# Shaping an antibody interface against a PemK/MazF toxin

The target was a bacterial PemK/MazF family toxin from a type II toxin-antitoxin system. Its site combined strands, an exposed loop and a short helix, mixing hydrophobic patches with charged side chains.

Target sequence: MTNYKRGDIVIVSFVFSDESGVKQRPAVIISTDAYHRQRQEVIIQAVTSRTDRILTGDYLIRDWKQAKLVSPSVATGIIRTVKRDMIIRKLGTLSNYDLNEIEHKLISIIGLKRSVAK

Starting antibody Fv: VH: EVQLVESGGGLVQPGGSLRLSCAASGFTNKNYSMNWVRQAPGKGLEWVGEIITFLKKTTTHYAESVKGRFTISRDDSKNSLYLQMNSLKTEDTAVYYCARDDQLGKYVVDFEGAMYPWGQGTTVTVSS VL: DIVMTQTPLSLSVTPGQPASISCKSSQSLESDFGDIDLNWVLQKPGQSPQRLIYEGSFRDSGVPDRFSGSGSGTDFTLKISRVEAEDVGVYYCMQRKKYQTFGQGTKLEIK

All structures and effects on binding described here were computed, not measured. Numbering runs sequentially along each chain; binder residues carry a VH or VL label, and unlabelled residues belong to the target. Each variant was made from and compared with the template, the best design up to that point.

## The light-chain loops and the heavy-chain flank

VL K98T was predicted to be tolerated, and the starting design remained the template. Lysine and threonine both only grazed S20, suggesting that this CDR-L3 side chain contributed little.

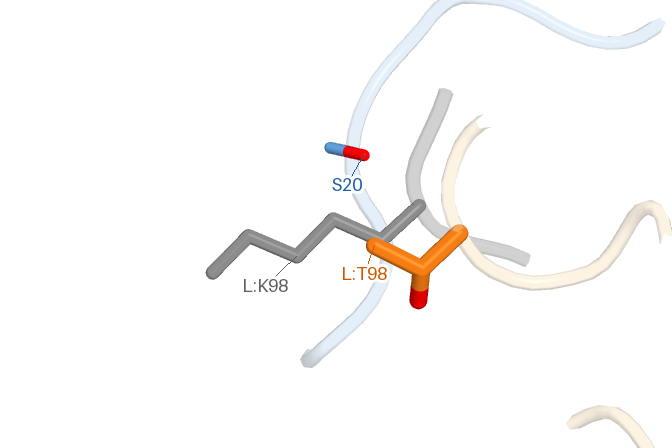
VL K98T is shown near S20, with the old side chain gray, the new one orange and the target residue blue. Dashes in these pictures mark polar contacts in a single prediction; only those that persist from model to model count as bonds in the text.

VL S31V ranked about level with the template and was not kept. Valine gave CDR-L1 a contact with F16 that serine lacked, but hydrogen bonds to K23, T48 and S49 disappeared elsewhere, perhaps cancelling the gain.

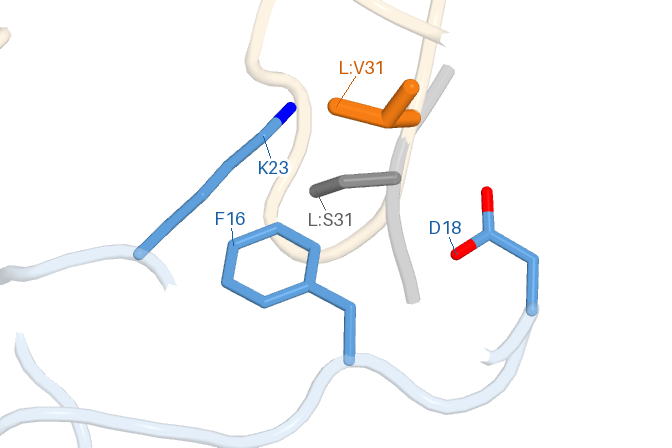
VL S31V is shown with target F16, D18 and K23.

VH D102E ranked worse. The CDR-H3 aspartate had only brushed Q24, and the variant could not be placed reliably on the target, so the contacts did not explain the cost of an extra methylene group.

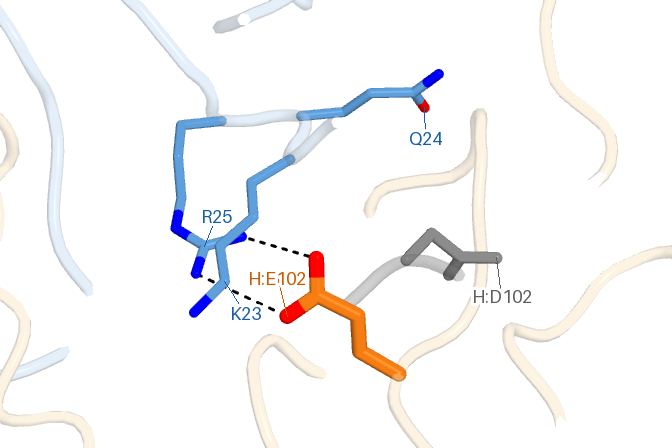
VH D102E is shown with target K23, Q24 and R25.

The swap VH L55I was predicted to be harmless and left the template unchanged. In CDR-H2, leucine lay against K83 and M86, whereas isoleucine retained only M86, which apparently sufficed.

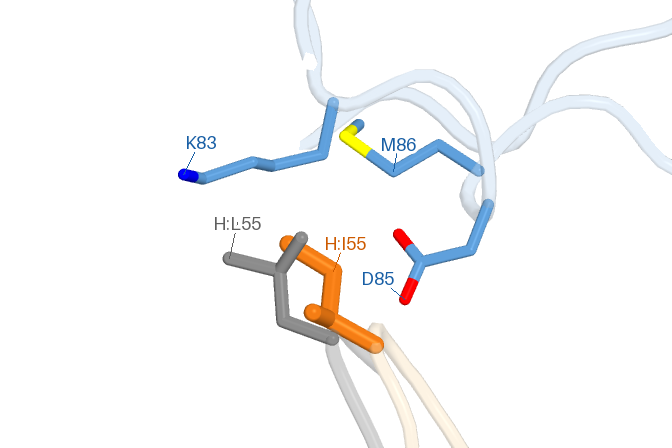
VH L55I is shown with target K83, D85 and M86.

Combining VH F54Y with VL D35S/R96K/K98N was predicted to be severely damaging. In the template, VH F54 rested on S13, V15, V22 and M86, while VL D35 formed a salt bridge with R25 and a hydrogen bond to T48. VL R96 contacted K23, and VL K98 grazed S20. The variant gave no dependable complex, and no single swap could be blamed.

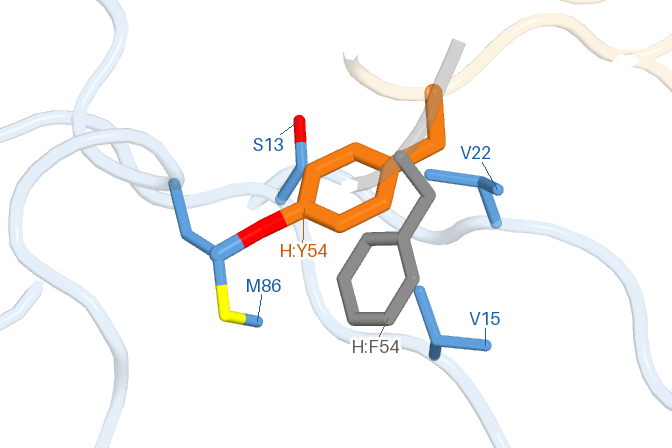
VH F54Y is shown with target S13, V15, V22 and M86.

## Around R25 and the preceding loop

VL D37E ranked better and became the template. Aspartate had scarcely reached K23, but the longer glutamate formed a salt bridge with R25. That pairing plausibly outweighed the cost of lying against the similarly charged E19. Elsewhere, VH S33 gained a hydrogen bond to the V22 backbone.

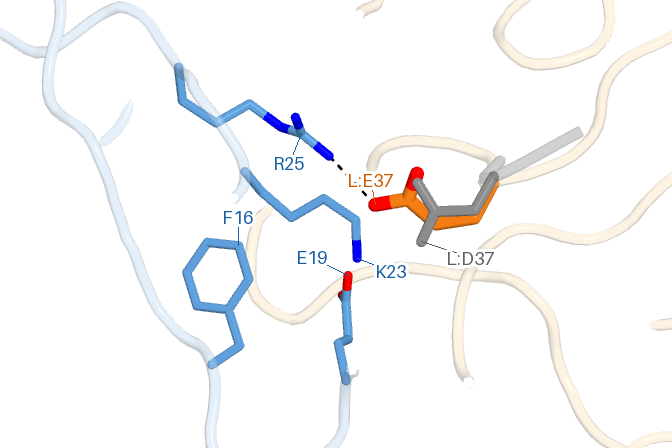
VL D37E is shown with target F16, E19, K23 and R25.

VL F33Y/G34R/E37H/R96S was predicted to be tolerated and was not carried forward. VL Y33 kept most of the aromatic packing and hydrogen-bonded to R80, while VL R34 paired with D58. VL H37 gave up the R25 salt bridge and hydrogen-bonded to E19, and VL S96 held K23 only through its own backbone. Gains and losses may have balanced.

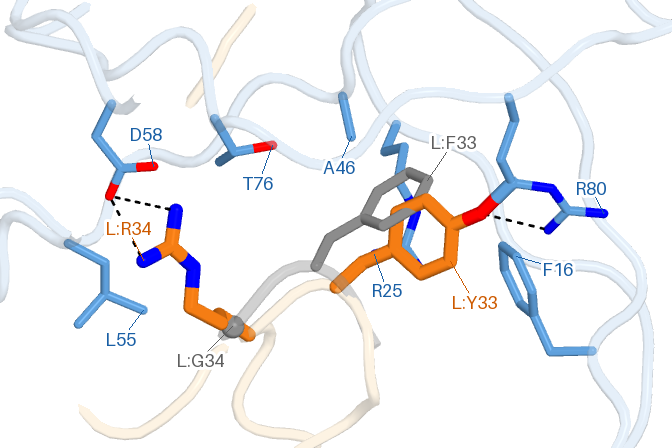
VL F33Y/G34R is shown with target F16, R25, A46, L55, D58, T76 and R80.

With VH F54L, the ranking hardly moved and the template stood. Leucine preserved the contacts with V22 and M86 but lost those with S13, F14 and V15, suggesting that a smaller hydrophobic group could serve this patch.

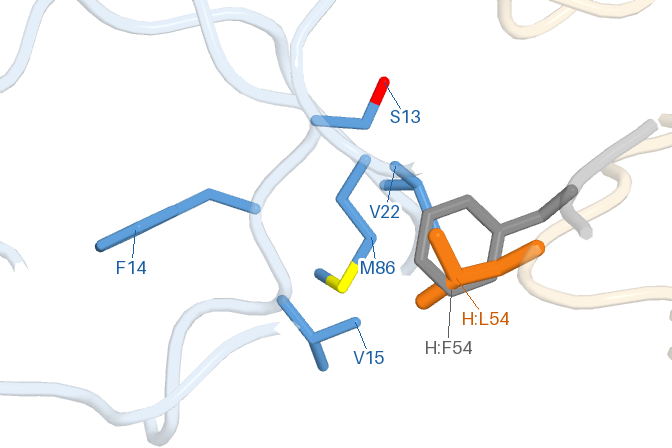
VH F54L is shown with target S13, F14, V15, V22 and M86.

VL Y99F was predicted to be harmless but was not adopted. Both residues lay against S20 and hydrogen-bonded to it through their backbone, an arrangement that did not require the tyrosine hydroxyl.

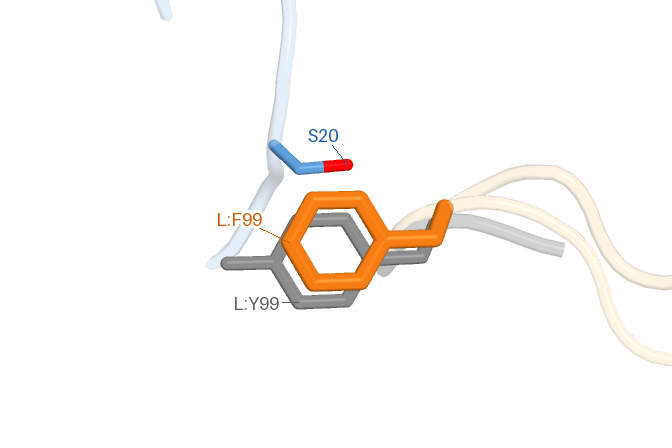
VL Y99F is shown with target S20.

VH Q103D was predicted to be advantageous and joined the template. Glutamine had hydrogen-bonded to the Q24 backbone; aspartate instead formed a salt bridge with R25. Arginine's broad guanidinium group can engage several partners, which may explain why another carboxylate helped alongside VL D35 and VL E37.

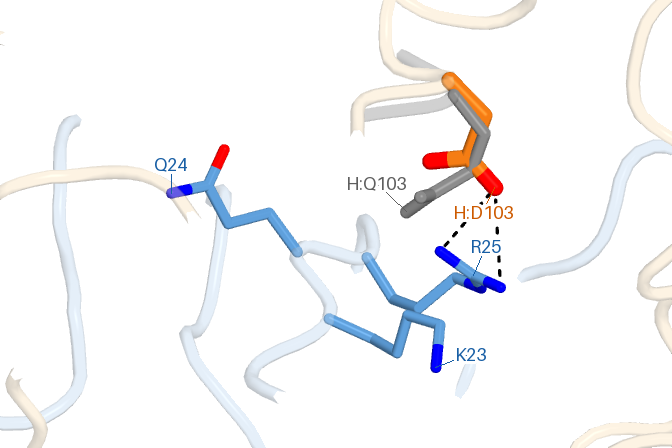
VH Q103D is shown with target K23, Q24 and R25.

The VH V108L variant ranked about the same, so valine stayed. Leucine extended the existing packing on L91 to include R89, but the wider contact brought no evident benefit.

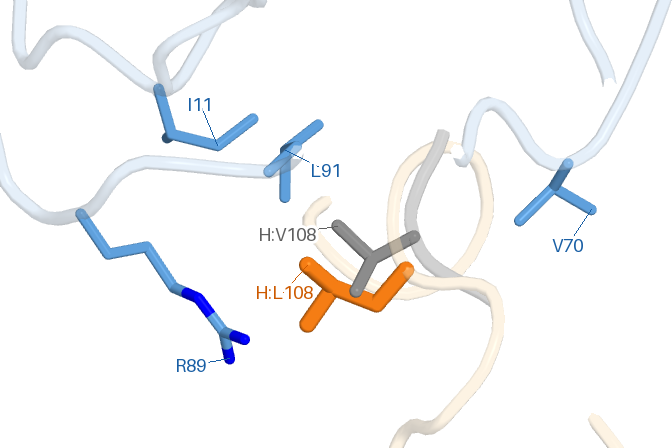
VH V108L is shown with target I11, V70, R89 and L91.

VL D35L ranked far worse. Leucine could supply neither the aspartate's salt bridge to R25 nor its hydrogen bond to T48, and no reliable binding arrangement emerged. Together with the earlier variant containing VL D35S, this suggested that the carboxylate anchored the interface.

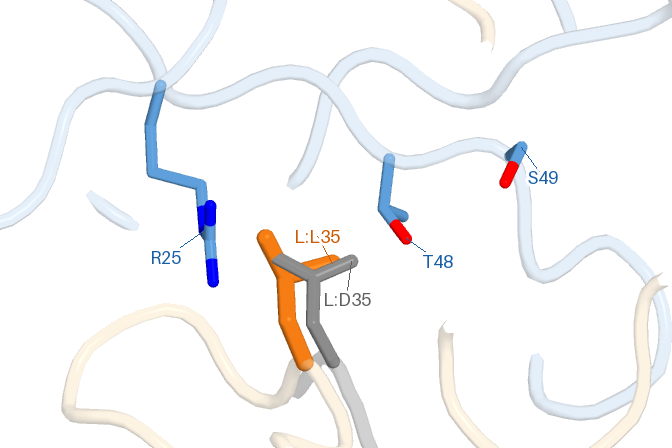
VL D35L is shown with target R25, T48 and S49.

VL Y99H was predicted to be tolerated, leaving the template as it was. Histidine kept the packing and backbone hydrogen bond at S20 and added a side-chain hydrogen bond. Tyrosine, phenylalanine and histidine thus seemed interchangeable here.

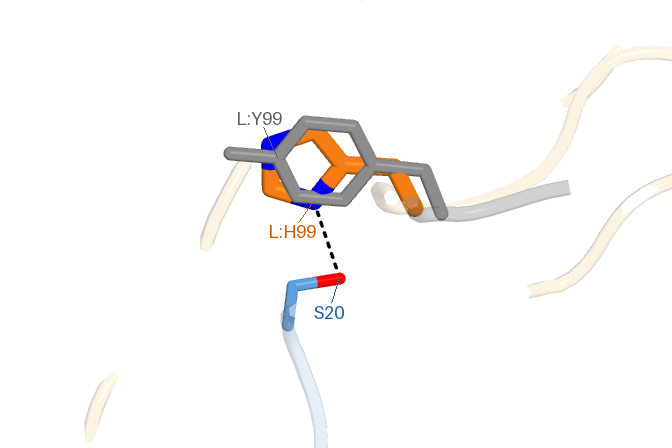
VL Y99H is shown with target S20.

## CDR-L1, CDR-H3 and their neighbours

VL D32T was predicted to be helpful and was carried forward. Aspartate had hydrogen-bonded to S17 but sat near the negatively charged D18. Neutral threonine stayed against F16 and hydrogen-bonded to E19 instead. Reduced repulsion or the new bonds may have helped in this template, although VH N31 also gained contacts with S13 and D85.

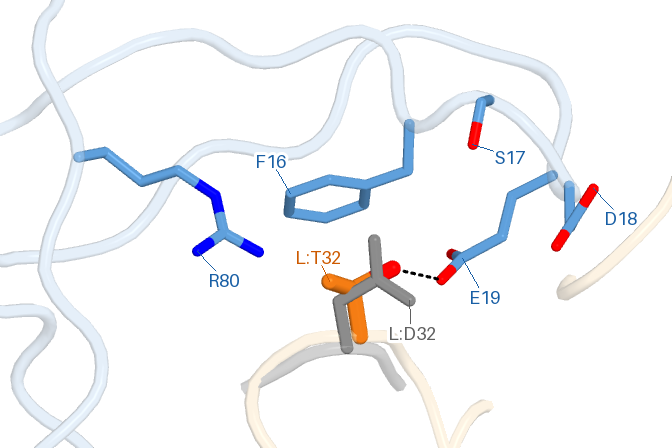
VL D32T is shown with target F16, S17, D18, E19 and R80.

The reverse swap VH D103Q was predicted to be harmful, so aspartate stayed. It had engaged both R25 and the Q24 backbone, whereas glutamine held no consistent contact. The same preference in a second background supported a role for the salt bridge.

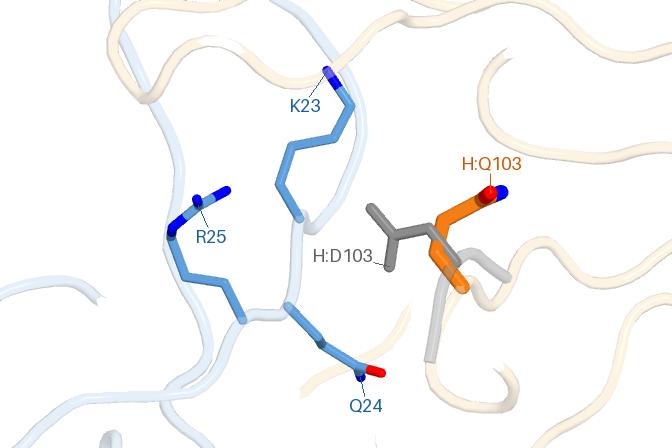
VH D103Q is shown with target K23, Q24 and R25.

VH L104T/K106N together with VL T32D/F58H ranked better and became the template. VH T104 only skimmed I11 and Q24, where leucine had packed, and VH N106 remained as peripheral as the lysine. VL D32 recovered its hydrogen bonds to S17, while VL H58 replaced packing on S49 with a hydrogen bond. VH D103 also engaged Q24 more closely. The gain belonged to the combination and did not show that restoring VL D32 was itself helpful.

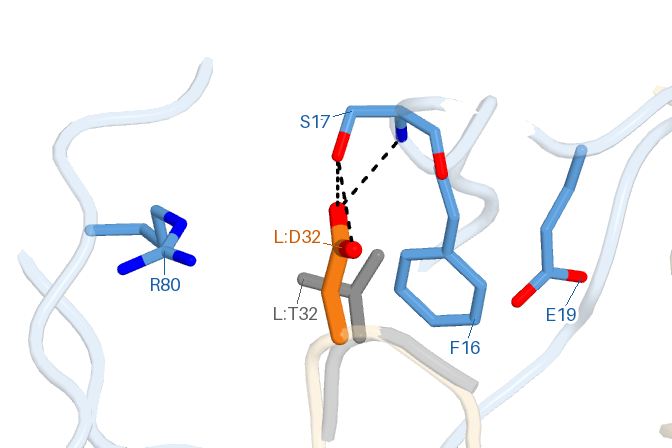
VL T32D is shown with target F16, S17, E19 and R80.

VL E30V ranked worse and was set aside. Glutamate had formed salt bridges with R50 and R53, whereas valine made only glancing contact with E19 and R50. Lost charge pairing was the likely cause.

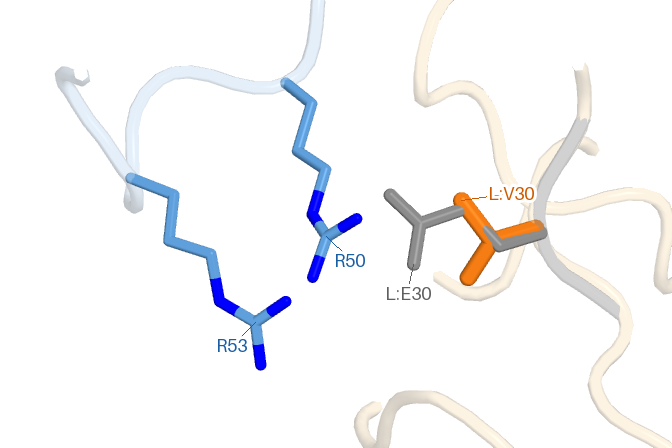
VL E30V is shown with target R50 and R53.

## The interface as a whole

The best design carried VH Q103D/L104T/K106N and VL D37E/F58H. It ranked far better than the start, and its interface was predicted with confidence.

Final sequences: VH: EVQLVESGGGLVQPGGSLRLSCAASGFTNKNYSMNWVRQAPGKGLEWVGEIITFLKKTTTHYAESVKGRFTISRDDSKNSLYLQMNSLKTEDTAVYYCARDDDTGNYVVDFEGAMYPWGQGTTVTVSS VL: DIVMTQTPLSLSVTPGQPASISCKSSQSLESDFGDIELNWVLQKPGQSPQRLIYEGSHRDSGVPDRFSGSGSGTDFTLKISRVEAEDVGVYYCMQRKKYQTFGQGTKLEIK

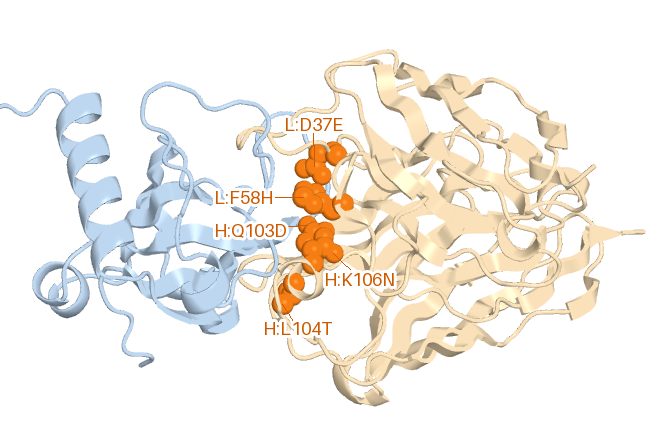
The final complex is shown with the target pale blue, the binder pale orange and side chains that differ from the start as orange spheres.

Above all, the predictions favored acidic side chains facing the target's arginines. R25 was best served by aspartate at VL 35, glutamate at VL 37 and aspartate at VH 103, while R50 and R53 favored glutamate at VL 30.

Hydrophobic contacts flanked these charges. VL F33 lay against F14, F16, A46 and I78, and VH Y107 against I11 and P26, although neither was varied alone. The V22 and M86 patch accepted phenylalanine or leucine at VH 54, and leucine or isoleucine at VH 55. A small hydrogen-bonding residue suited VL 32, while VL 98 and VL 99 allowed some variety.

Extra hydrophobic contact at VL 31 or VH 108 offered no predicted advantage. The swaps to avoid, by these predictions, were lengthening VH D102 and removing the charge from VL E30, VH D103 or, most of all, VL D35.